The target was a DUF4373 domain-containing protein from Coriobacteriia.

Target sequence: MAKITQADIEDAAKNPLKYFSHDSHAAEDTKCRRLLRRCGMEGYGRWWRLCELLAAEDGHRVSVADAEDEELLAESLSFDGTDELGAFLITLTDCGLISMPGDGFISAQLVTEASLYFGKKRASGGKGGSNRGSKGA

Starting nanobody (both chains numbered sequentially): EVQLVESGGGLVQPGGSLTLSCAASGFTSRYPPMAWYRQAPGKKRELVAGILMAGTRFYMDSVKGRFTISRDNAKNSVYLQMNSLRAEDTAVYYCAAFVIESGKTYRYWGQGTLVTVSS

The two are predicted to dock like this:
Amino acid sequence: MAKITQADIEDAAKNPLKYFSHDSHAAEDTKCRRLLRRCGMEGYGRWWRLCELLAAEDGHRVSVADAEDEELLAESLSFDGTDELGAFLITLTDCGLISMPGDGFISAQLVTEASLYFGKKRASGGKGGSNRGSKGA
Amino acid sequence: EVQLVESGGGLVQPGGSLTLSCAASGFTSRYPPMAWYRQAPGKKRELVAGILMAGTRFYMDSVKGRFTISRDNAKNSVYLQMNSLRAEDTAVYYCAAFVIESGKTYRYWGQGTLVTVSS
Repeated sequence: MAKITQADIEDAAKNPLKYFSHDSHAAEDTKCRRLLRRCGMEGYGRWWRLCELLAAEDGHRVSVADAEDEELLAESLSFDGTDELGAFLITLTDCGLISMPGDGFISAQLVTEASLYFGKKRASGGKGGSNRGSKGA
Repeated sequence: EVQLVESGGGLVQPGGSLTLSCAASGFTSRYPPMAWYRQAPGKKRELVAGILMAGTRFYMDSVKGRFTISRDNAKNSVYLQMNSLRAEDTAVYYCAAFVIESGKTYRYWGQGTLVTVSS
């Protein structure tokens, strides 16, 4: 029986999520409190919409690599244009909620953690152990 | 190490213009998102304008139509053209860059440059 590797987990974690946990106390988290102070409930709603987009995306990253990608994201978050999107993304970064790793994509640790949780469960074949059919030793 | 150096601040009359510059060095990525912030006496530092990795620019409502941000990629420099200046634009202006190091995003600040709009 092959042991689960970190690479196995990361590969399985790339799959789109149909759902992920939303902590009932999420608004009390320091990062979310920063967002609420700066952007109010509208910004908080857009934050969770962005998390949905990230979770549903294969690889859990969304592109802002060119102007069209920025326009599409602005539309997905219900902004009138990319000016509002830009201010929002910088604000989320300031709050510690997203990362923009310089290759033109954004990600969020919250979704990354959720995807790794589900990736580990899928890689291990469920809750009963580390059994992997296609990844046998 | 990342270094940001602002310049171009000064005293100007209402309705006047200034150009702020921010020279950046020490980045590992070529075009990090950059922004201008300002802090007026007795107020919290606030976002003013910024430029994303792809070059898309954005402005807060208080400056839209009066300020223009631009970037010179060859010099790793960002500029803020400020026109139609008002007394409420008086502040220390700070340049910021959002840089990826070891998989984490860090915000770096310059030292600030003072803009005073007064008769």

All structures and binding effects described here were computed, not measured.

The first design carried the binder mutations Thr56Glu and Thr105Val. Thr56, in CDR2, had hydrogen-bonded to target Glu70, and Thr105, in CDR3, had rested against target Thr93. In silico, affinity fell far below that of the starting nanobody, which remained the current lead. The variant could not be placed reliably on the target. Repulsion between the new glutamate and target Glu70 was a plausible cause, though the valine may have contributed.

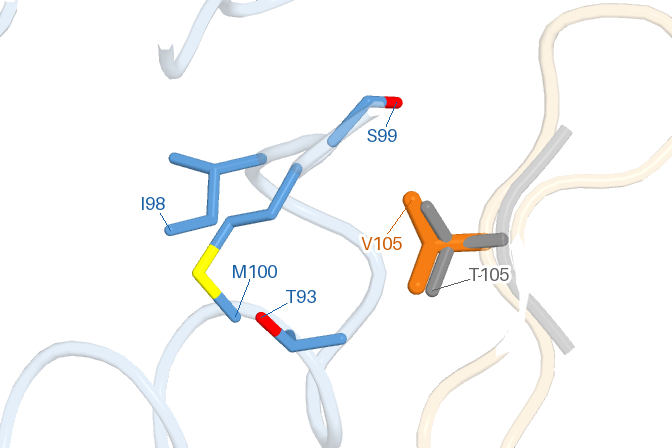
Thr105Val, overlaid on the starting pose, with the old side chain in gray, the new one in orange, and target Thr93, Ile98, Ser99 and Met100 in blue. Each close-up shows one of several predicted models, with close polar atoms joined by dashes; the text goes by what most predictions agree on, which may be fewer bonds.

The next design paired Ser29His in CDR1 with Phe58Tyr in CDR2. Ser29 had only grazed target Gly102, whereas Phe58 had lain along a target helix, against Asp83, Gly86, Ala87 and Ile90. Adding these mutations was predicted to make binding much weaker. No dependable pose emerged. Glycine lets a ring sit close to a helix backbone, and that snug site may have left no room for a hydroxyl.

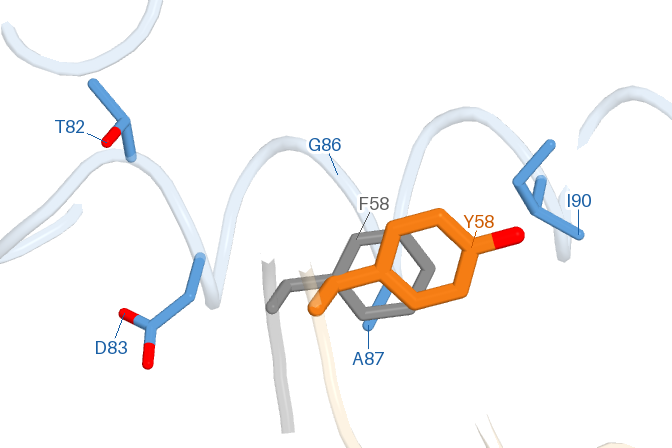
Phe58Tyr beside target Asp83, Gly86, Ala87 and Ile90.

Thr56Lys and Phe58Lys put two lysines into CDR2, replacing the hydrogen-bond partner of target Glu70 and the ring over target Gly86. Modelling suggested that they would render the binder far less potent than the current lead. The binding mode was unresolved. Although target Glu70 and Asp83 offered opposite charges, flexible lysines probably could not replace a short polar contact and a flat hydrophobic face.

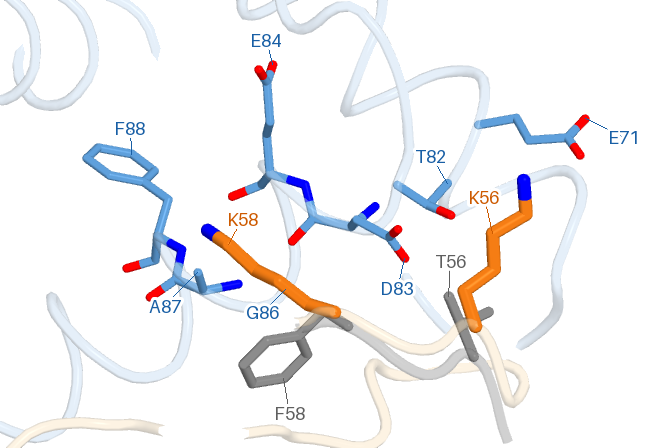
Phe58Lys and Thr56Lys, overlaid on the earlier pose, with target Glu71, Asp83, Glu84, Gly86 and Ala87.

Phe58Leu and Phe98His changed that same CDR2 ring and another in CDR3, which had touched target Ile90, Thr93 and Asp94. This variant showed much poorer predicted binding. It yielded no trustworthy complex. Both phenylalanines had covered the same target helix, so a smaller side chain at one site and a more polar one at the other likely removed too much packing.

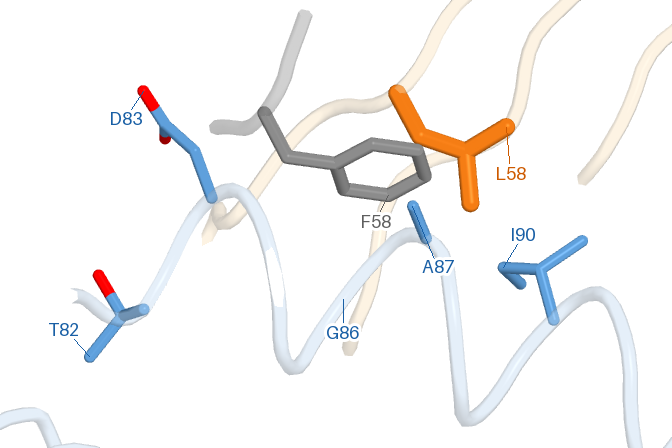
Phe58Leu with target Asp83, Gly86, Ala87 and Ile90.

Leu52Phe and Ala54Gly both lay in CDR2, where the leucine had contacted target Ile90 and the alanine target Asp66. From the calculation, one would expect this variant to bind more weakly than the current lead. Phe52 met target Glu70, Gly86 and Leu89 instead of Ile90, and Gly54 made only glancing contacts. The ring's new neighbors apparently did not make up for the packing lost at the two positions.

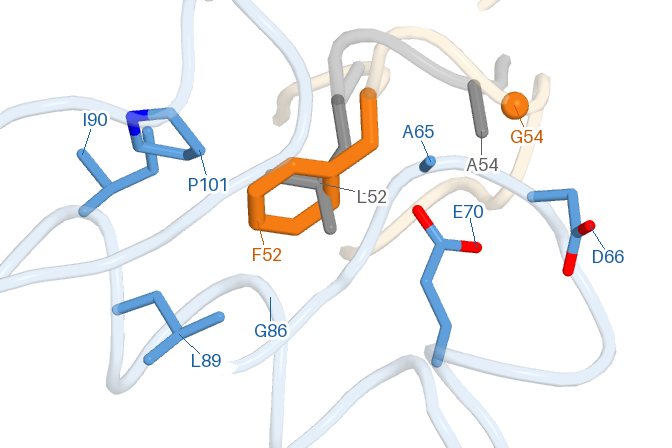
Leu52Phe and Ala54Gly among target Asp66, Glu70, Gly86, Leu89 and Ile90.

Pro33Ala in CDR1 came with Ile100Leu in CDR3. Both original residues had leaned on target Met100, and the isoleucine also on target Pro101. The predicted effect on binding was unfavorable. Ala33 scarcely reached target Met100, and Leu100 only brushed target Gly102. Binder Phe98 and Thr105 picked up contacts with target Met100 and Ser99, respectively, but these seemed insufficient to restore the hold on that loop.

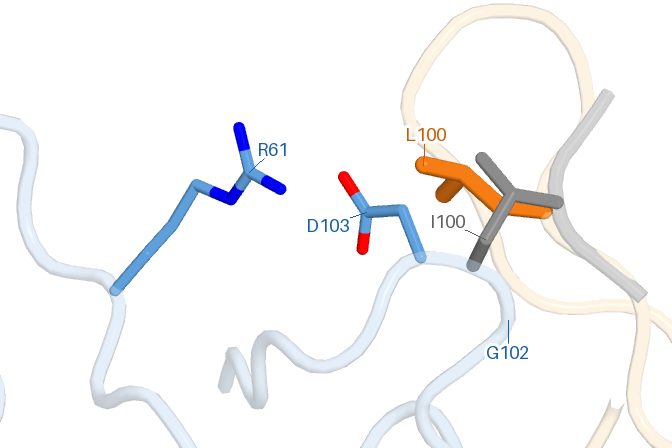
Ile100Leu, with the old binder overlaid on the new pose, near target Arg61, Gly102 and Asp103.

Met53Ala and Ile100Thr shortened two side chains facing the same loop. Met53, in CDR2, had touched target Met100, Gly102 and Gly104, and binder Ile100 had touched target Met100 and Pro101. Computed affinity improved, and this design became the current lead. Ala53 kept the contact with target Gly102, Thr100 kept that with target Pro101, and binder Thr105 gained a hydrogen bond to target Ser99. Less bulk may have let the loops settle together, though neither mutation could be credited alone.

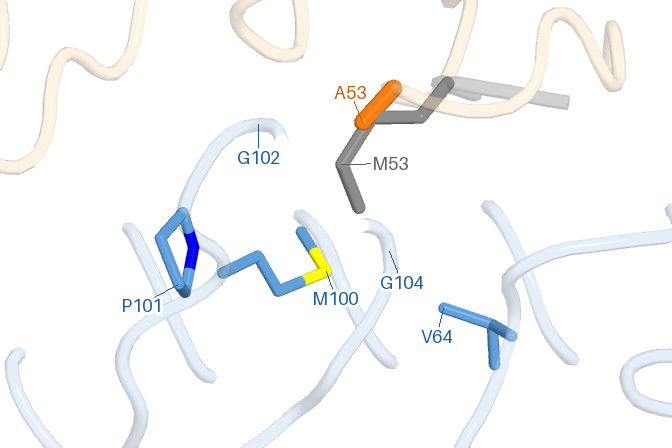
Met53Ala beside target Met100, Pro101, Gly102 and Gly104.

On that background, Ala54Tyr and Thr100Arg replaced small residues that had sat against target Ala65 and Pro101, respectively. Adding them was expected to weaken binding greatly. No reliable pose was found. Both positions faced target loops at close range, so crowding by either large side chain was a reasonable explanation.

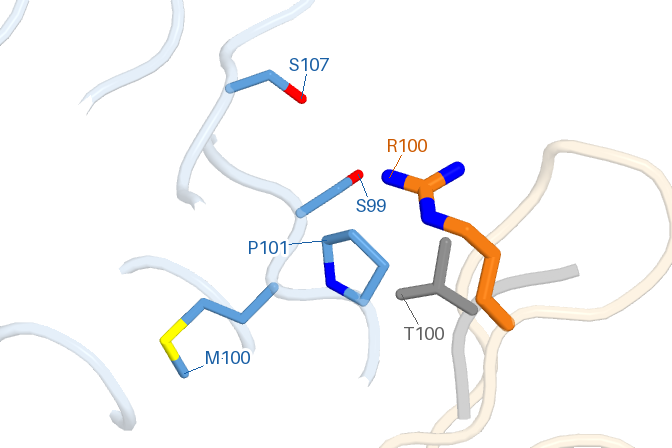
Thr100Arg, overlaid on the earlier pose, with target Ser99, Met100, Pro101 and Ser107.

Arg57Thr in CDR2 was combined with Arg107His in CDR3. Arg57 had made slight contact with target Asp83, while Arg107 had formed a salt bridge with target Asp94. The pair was predicted to render the binder more potent, and both mutations were carried forward. Thr57 remained peripheral. His107 lay against target Asp94 and hydrogen-bonded to the backbone of target Thr93, while binder Arg30 gained contacts with target Gly102 and Asp103. A compact backbone partner may have suited this site better than a long, mobile cation, although its effect was not isolated.

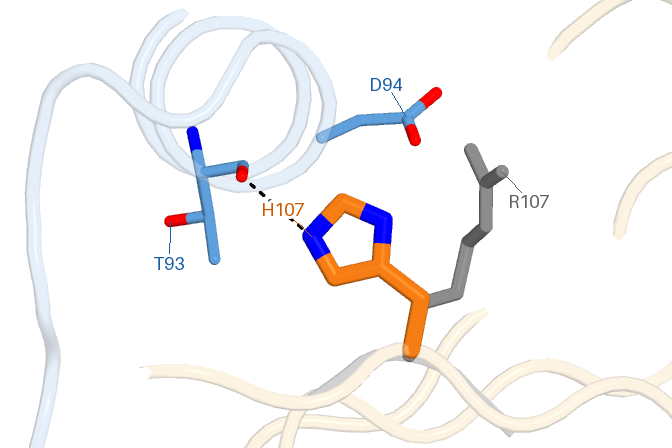
Arg107His next to target Thr93 and Asp94.

Tyr31Asn and Phe98Leu exchanged two aromatic residues. Tyr31, in CDR1, had just reached target Gly102, and Phe98 had spanned target Ile90, Thr93 and Asp94. The variant showed far poorer modelled binding than the current lead. Asn31 had no persistent contact, and Leu98 retained only target Thr93. Binder Arg30 left the target loop and binder Leu47 lost target Ala87, although binder Tyr37, Leu52 and Ala54 gained contacts. The ring at position 98 seemed the costlier loss, given how much more it had touched.

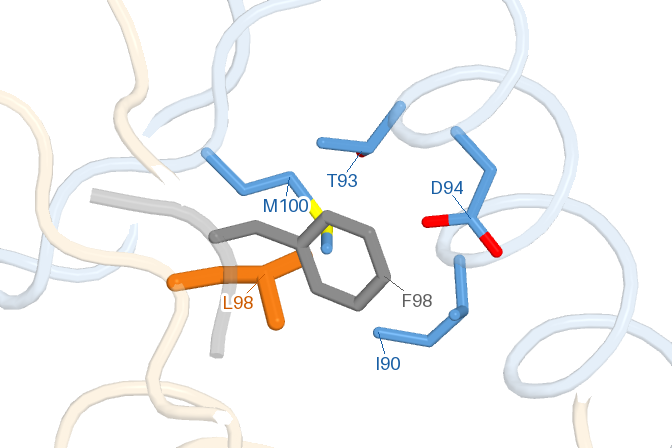
Phe98Leu with target Ile90, Thr93, Asp94 and Met100.

Phe58Leu was then paired with Lys104Arg. Phe58 had still covered the helix around target Gly86, while Lys104, in CDR3, had no lasting contact with the target. One would expect this variant, as modelled, to bind much more weakly than the current lead. It had no well-defined pose. Because the accompanying mutation was conservative and outside the contact surface, this design pointed more directly to a need for phenylalanine at binder position 58.

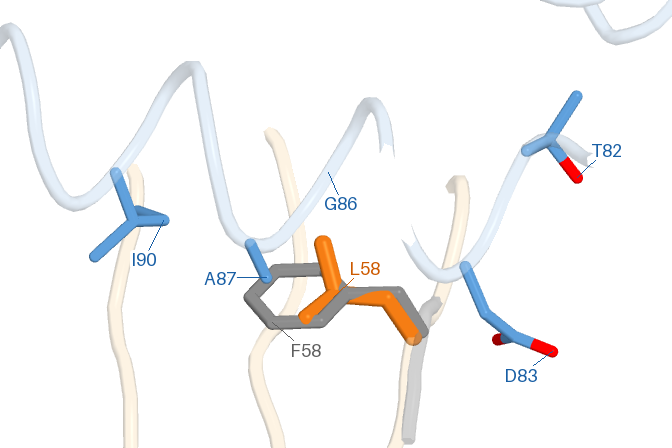
Phe58Leu, overlaid on the earlier pose, against target Asp83, Gly86, Ala87 and Ile90.

Ala53Pro and Phe98Tyr altered the CDR2 contact with target Gly102 and the CDR3 ring on target Ile90, Thr93 and Asp94. Their computed effect on binding was favorable, making this design the current lead. Pro53 touched target Met100 as well as Gly102. Tyr98 preserved the ring's packing and added a hydrogen bond to target Asp94. Binder Ala35 also met target Ile90, while binder Arg30 lost target Asp103. The gain could have come from the hydroxyl, from proline's rigid nonpolar ring, or from both.

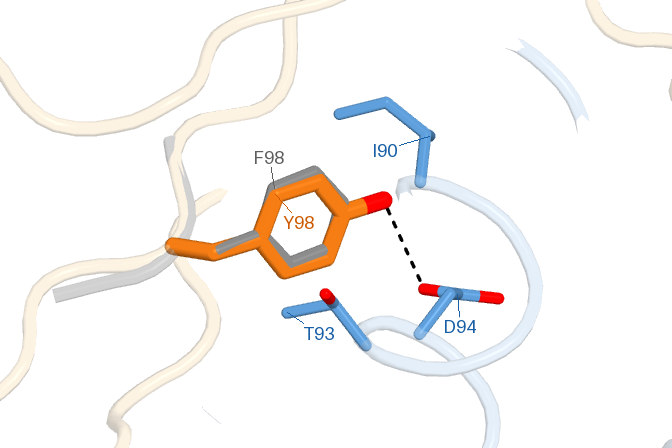
Phe98Tyr beside target Ile90, Thr93 and Asp94.

Pro53Gly and Thr100Leu followed. The proline had rested on target Met100 and Gly102, and the threonine on target Pro101. In silico, affinity declined relative to the current lead. Gly53 hardly reached target Gly102, and binder Ala35 lost target Ile90, although Leu100 touched target Ser99 and Pro101. Glycine probably cost both packing and stiffness, but the leucine may also have fitted less well despite its contacts.

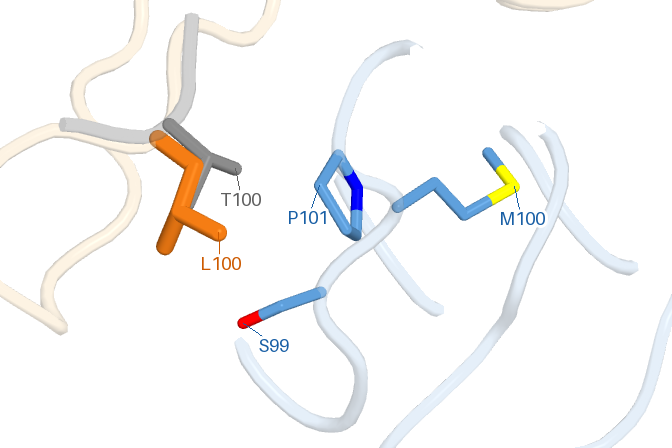
Thr100Leu with target Ser99, Met100 and Pro101.

Leu52Tyr and Ala54Asp changed CDR2 residues that had contacted target Ile90 and Met100, and target Ala65, respectively. Adding them was predicted to make binding far weaker. The complex could not be modelled with confidence. Tyrosine may have been too bulky for the leucine's site, and the aspartate would have brought negative charge near target Asp66 and Glu70.

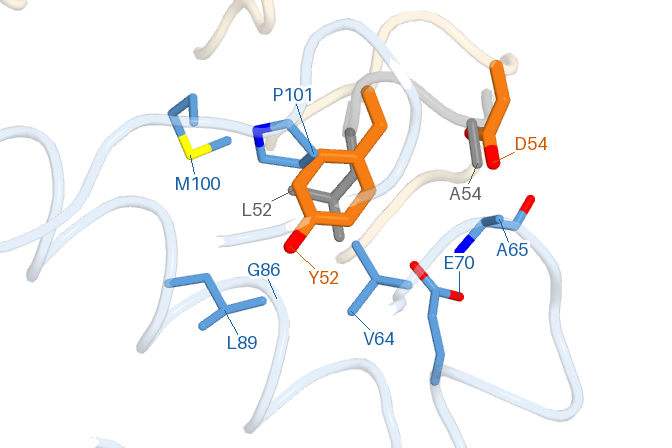
Leu52Tyr and Ala54Asp among target Ala65, Glu70, Gly86, Leu89 and Met100.

Phe58Tyr was next combined with Thr105Tyr. Phe58 had lain on the target helix from Asp83 to Ile90, and Thr105 had hydrogen-bonded to target Ser99. The calculation suggested a much less potent binder than the current lead. No credible pose was available to inspect. The result again fitted a poor tolerance for a hydroxyl at binder position 58, though a large ring at 105 could also have disrupted the bond to the target loop.

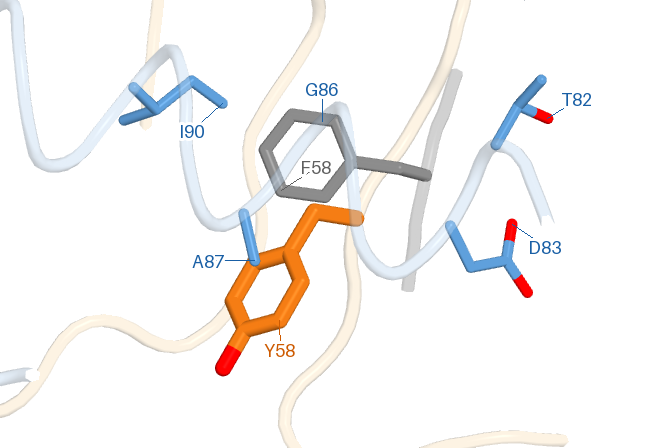
Phe58Tyr near target Thr82, Asp83, Gly86, Ala87 and Ile90.

Ala35Leu in CDR1 and Thr100Lys in CDR3 lengthened side chains that had touched target Ile90 and Pro101, respectively. The variant showed far poorer predicted binding than the current lead. Its position on the target was uncertain. Leucine may have overfilled the space beside target Ile90, and lysine, like arginine before it, may have been too long or too charged for binder position 100.

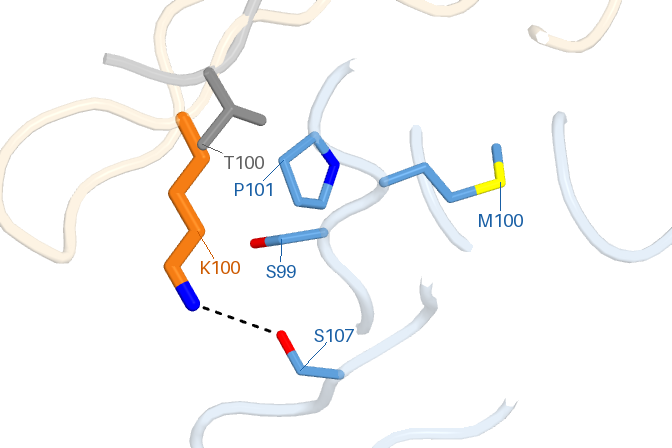
Thr100Lys beside target Ser99, Met100, Pro101 and Ser107.

The best design overall carried Met53Pro, Arg57Thr, Phe98Tyr, Ile100Thr and Arg107His relative to the start. It was predicted to bind far better than the starting nanobody, and its interface was modelled with confidence.

Final sequence: EVQLVESGGGLVQPGGSLTLSCAASGFTSRYPPMAWYRQAPGKKRELVAGILPAGTTFYMDSVKGRFTISRDNAKNSVYLQMNSLRAEDTAVYYCAAYVTESGKTYHYWGQGTLVTVSS

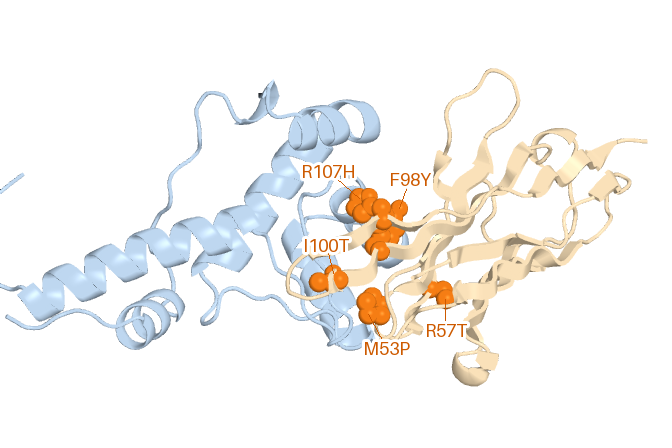
The whole final complex, with the target in pale blue, the binder in pale orange, and side chains that differ from the start as orange spheres.

The predictions favored close hydrophobic packing along the target helix from Asp83 to Asp94, although paired mutations left each position's preference an inference. Binder Ala35, Leu47, Leu52, Phe58 and Tyr98 surrounded target Ile90. Binder position 58 did best with phenylalanine, and 98 with tyrosine, whose hydroxyl reached target Asp94. The target loop from Ser99 to Gly102 suited compact binder residues: prolines at 33 and 53, and threonines at 100 and 105. Polar contacts completed the interface, joining binder Thr56 to target Glu70, binder Lys64 and the Tyr59 backbone to target Asp83, and binder His107 to the backbone of target Thr93.

On the binder, the predictions disfavored every tested replacement of Phe58, leucine or histidine at 98, aromatic rings at 52, and charge at 56. Designs also fared worse with glycine at 53 or 54, side chains larger than alanine at 35 or 54, or leucine, lysine or arginine at 100.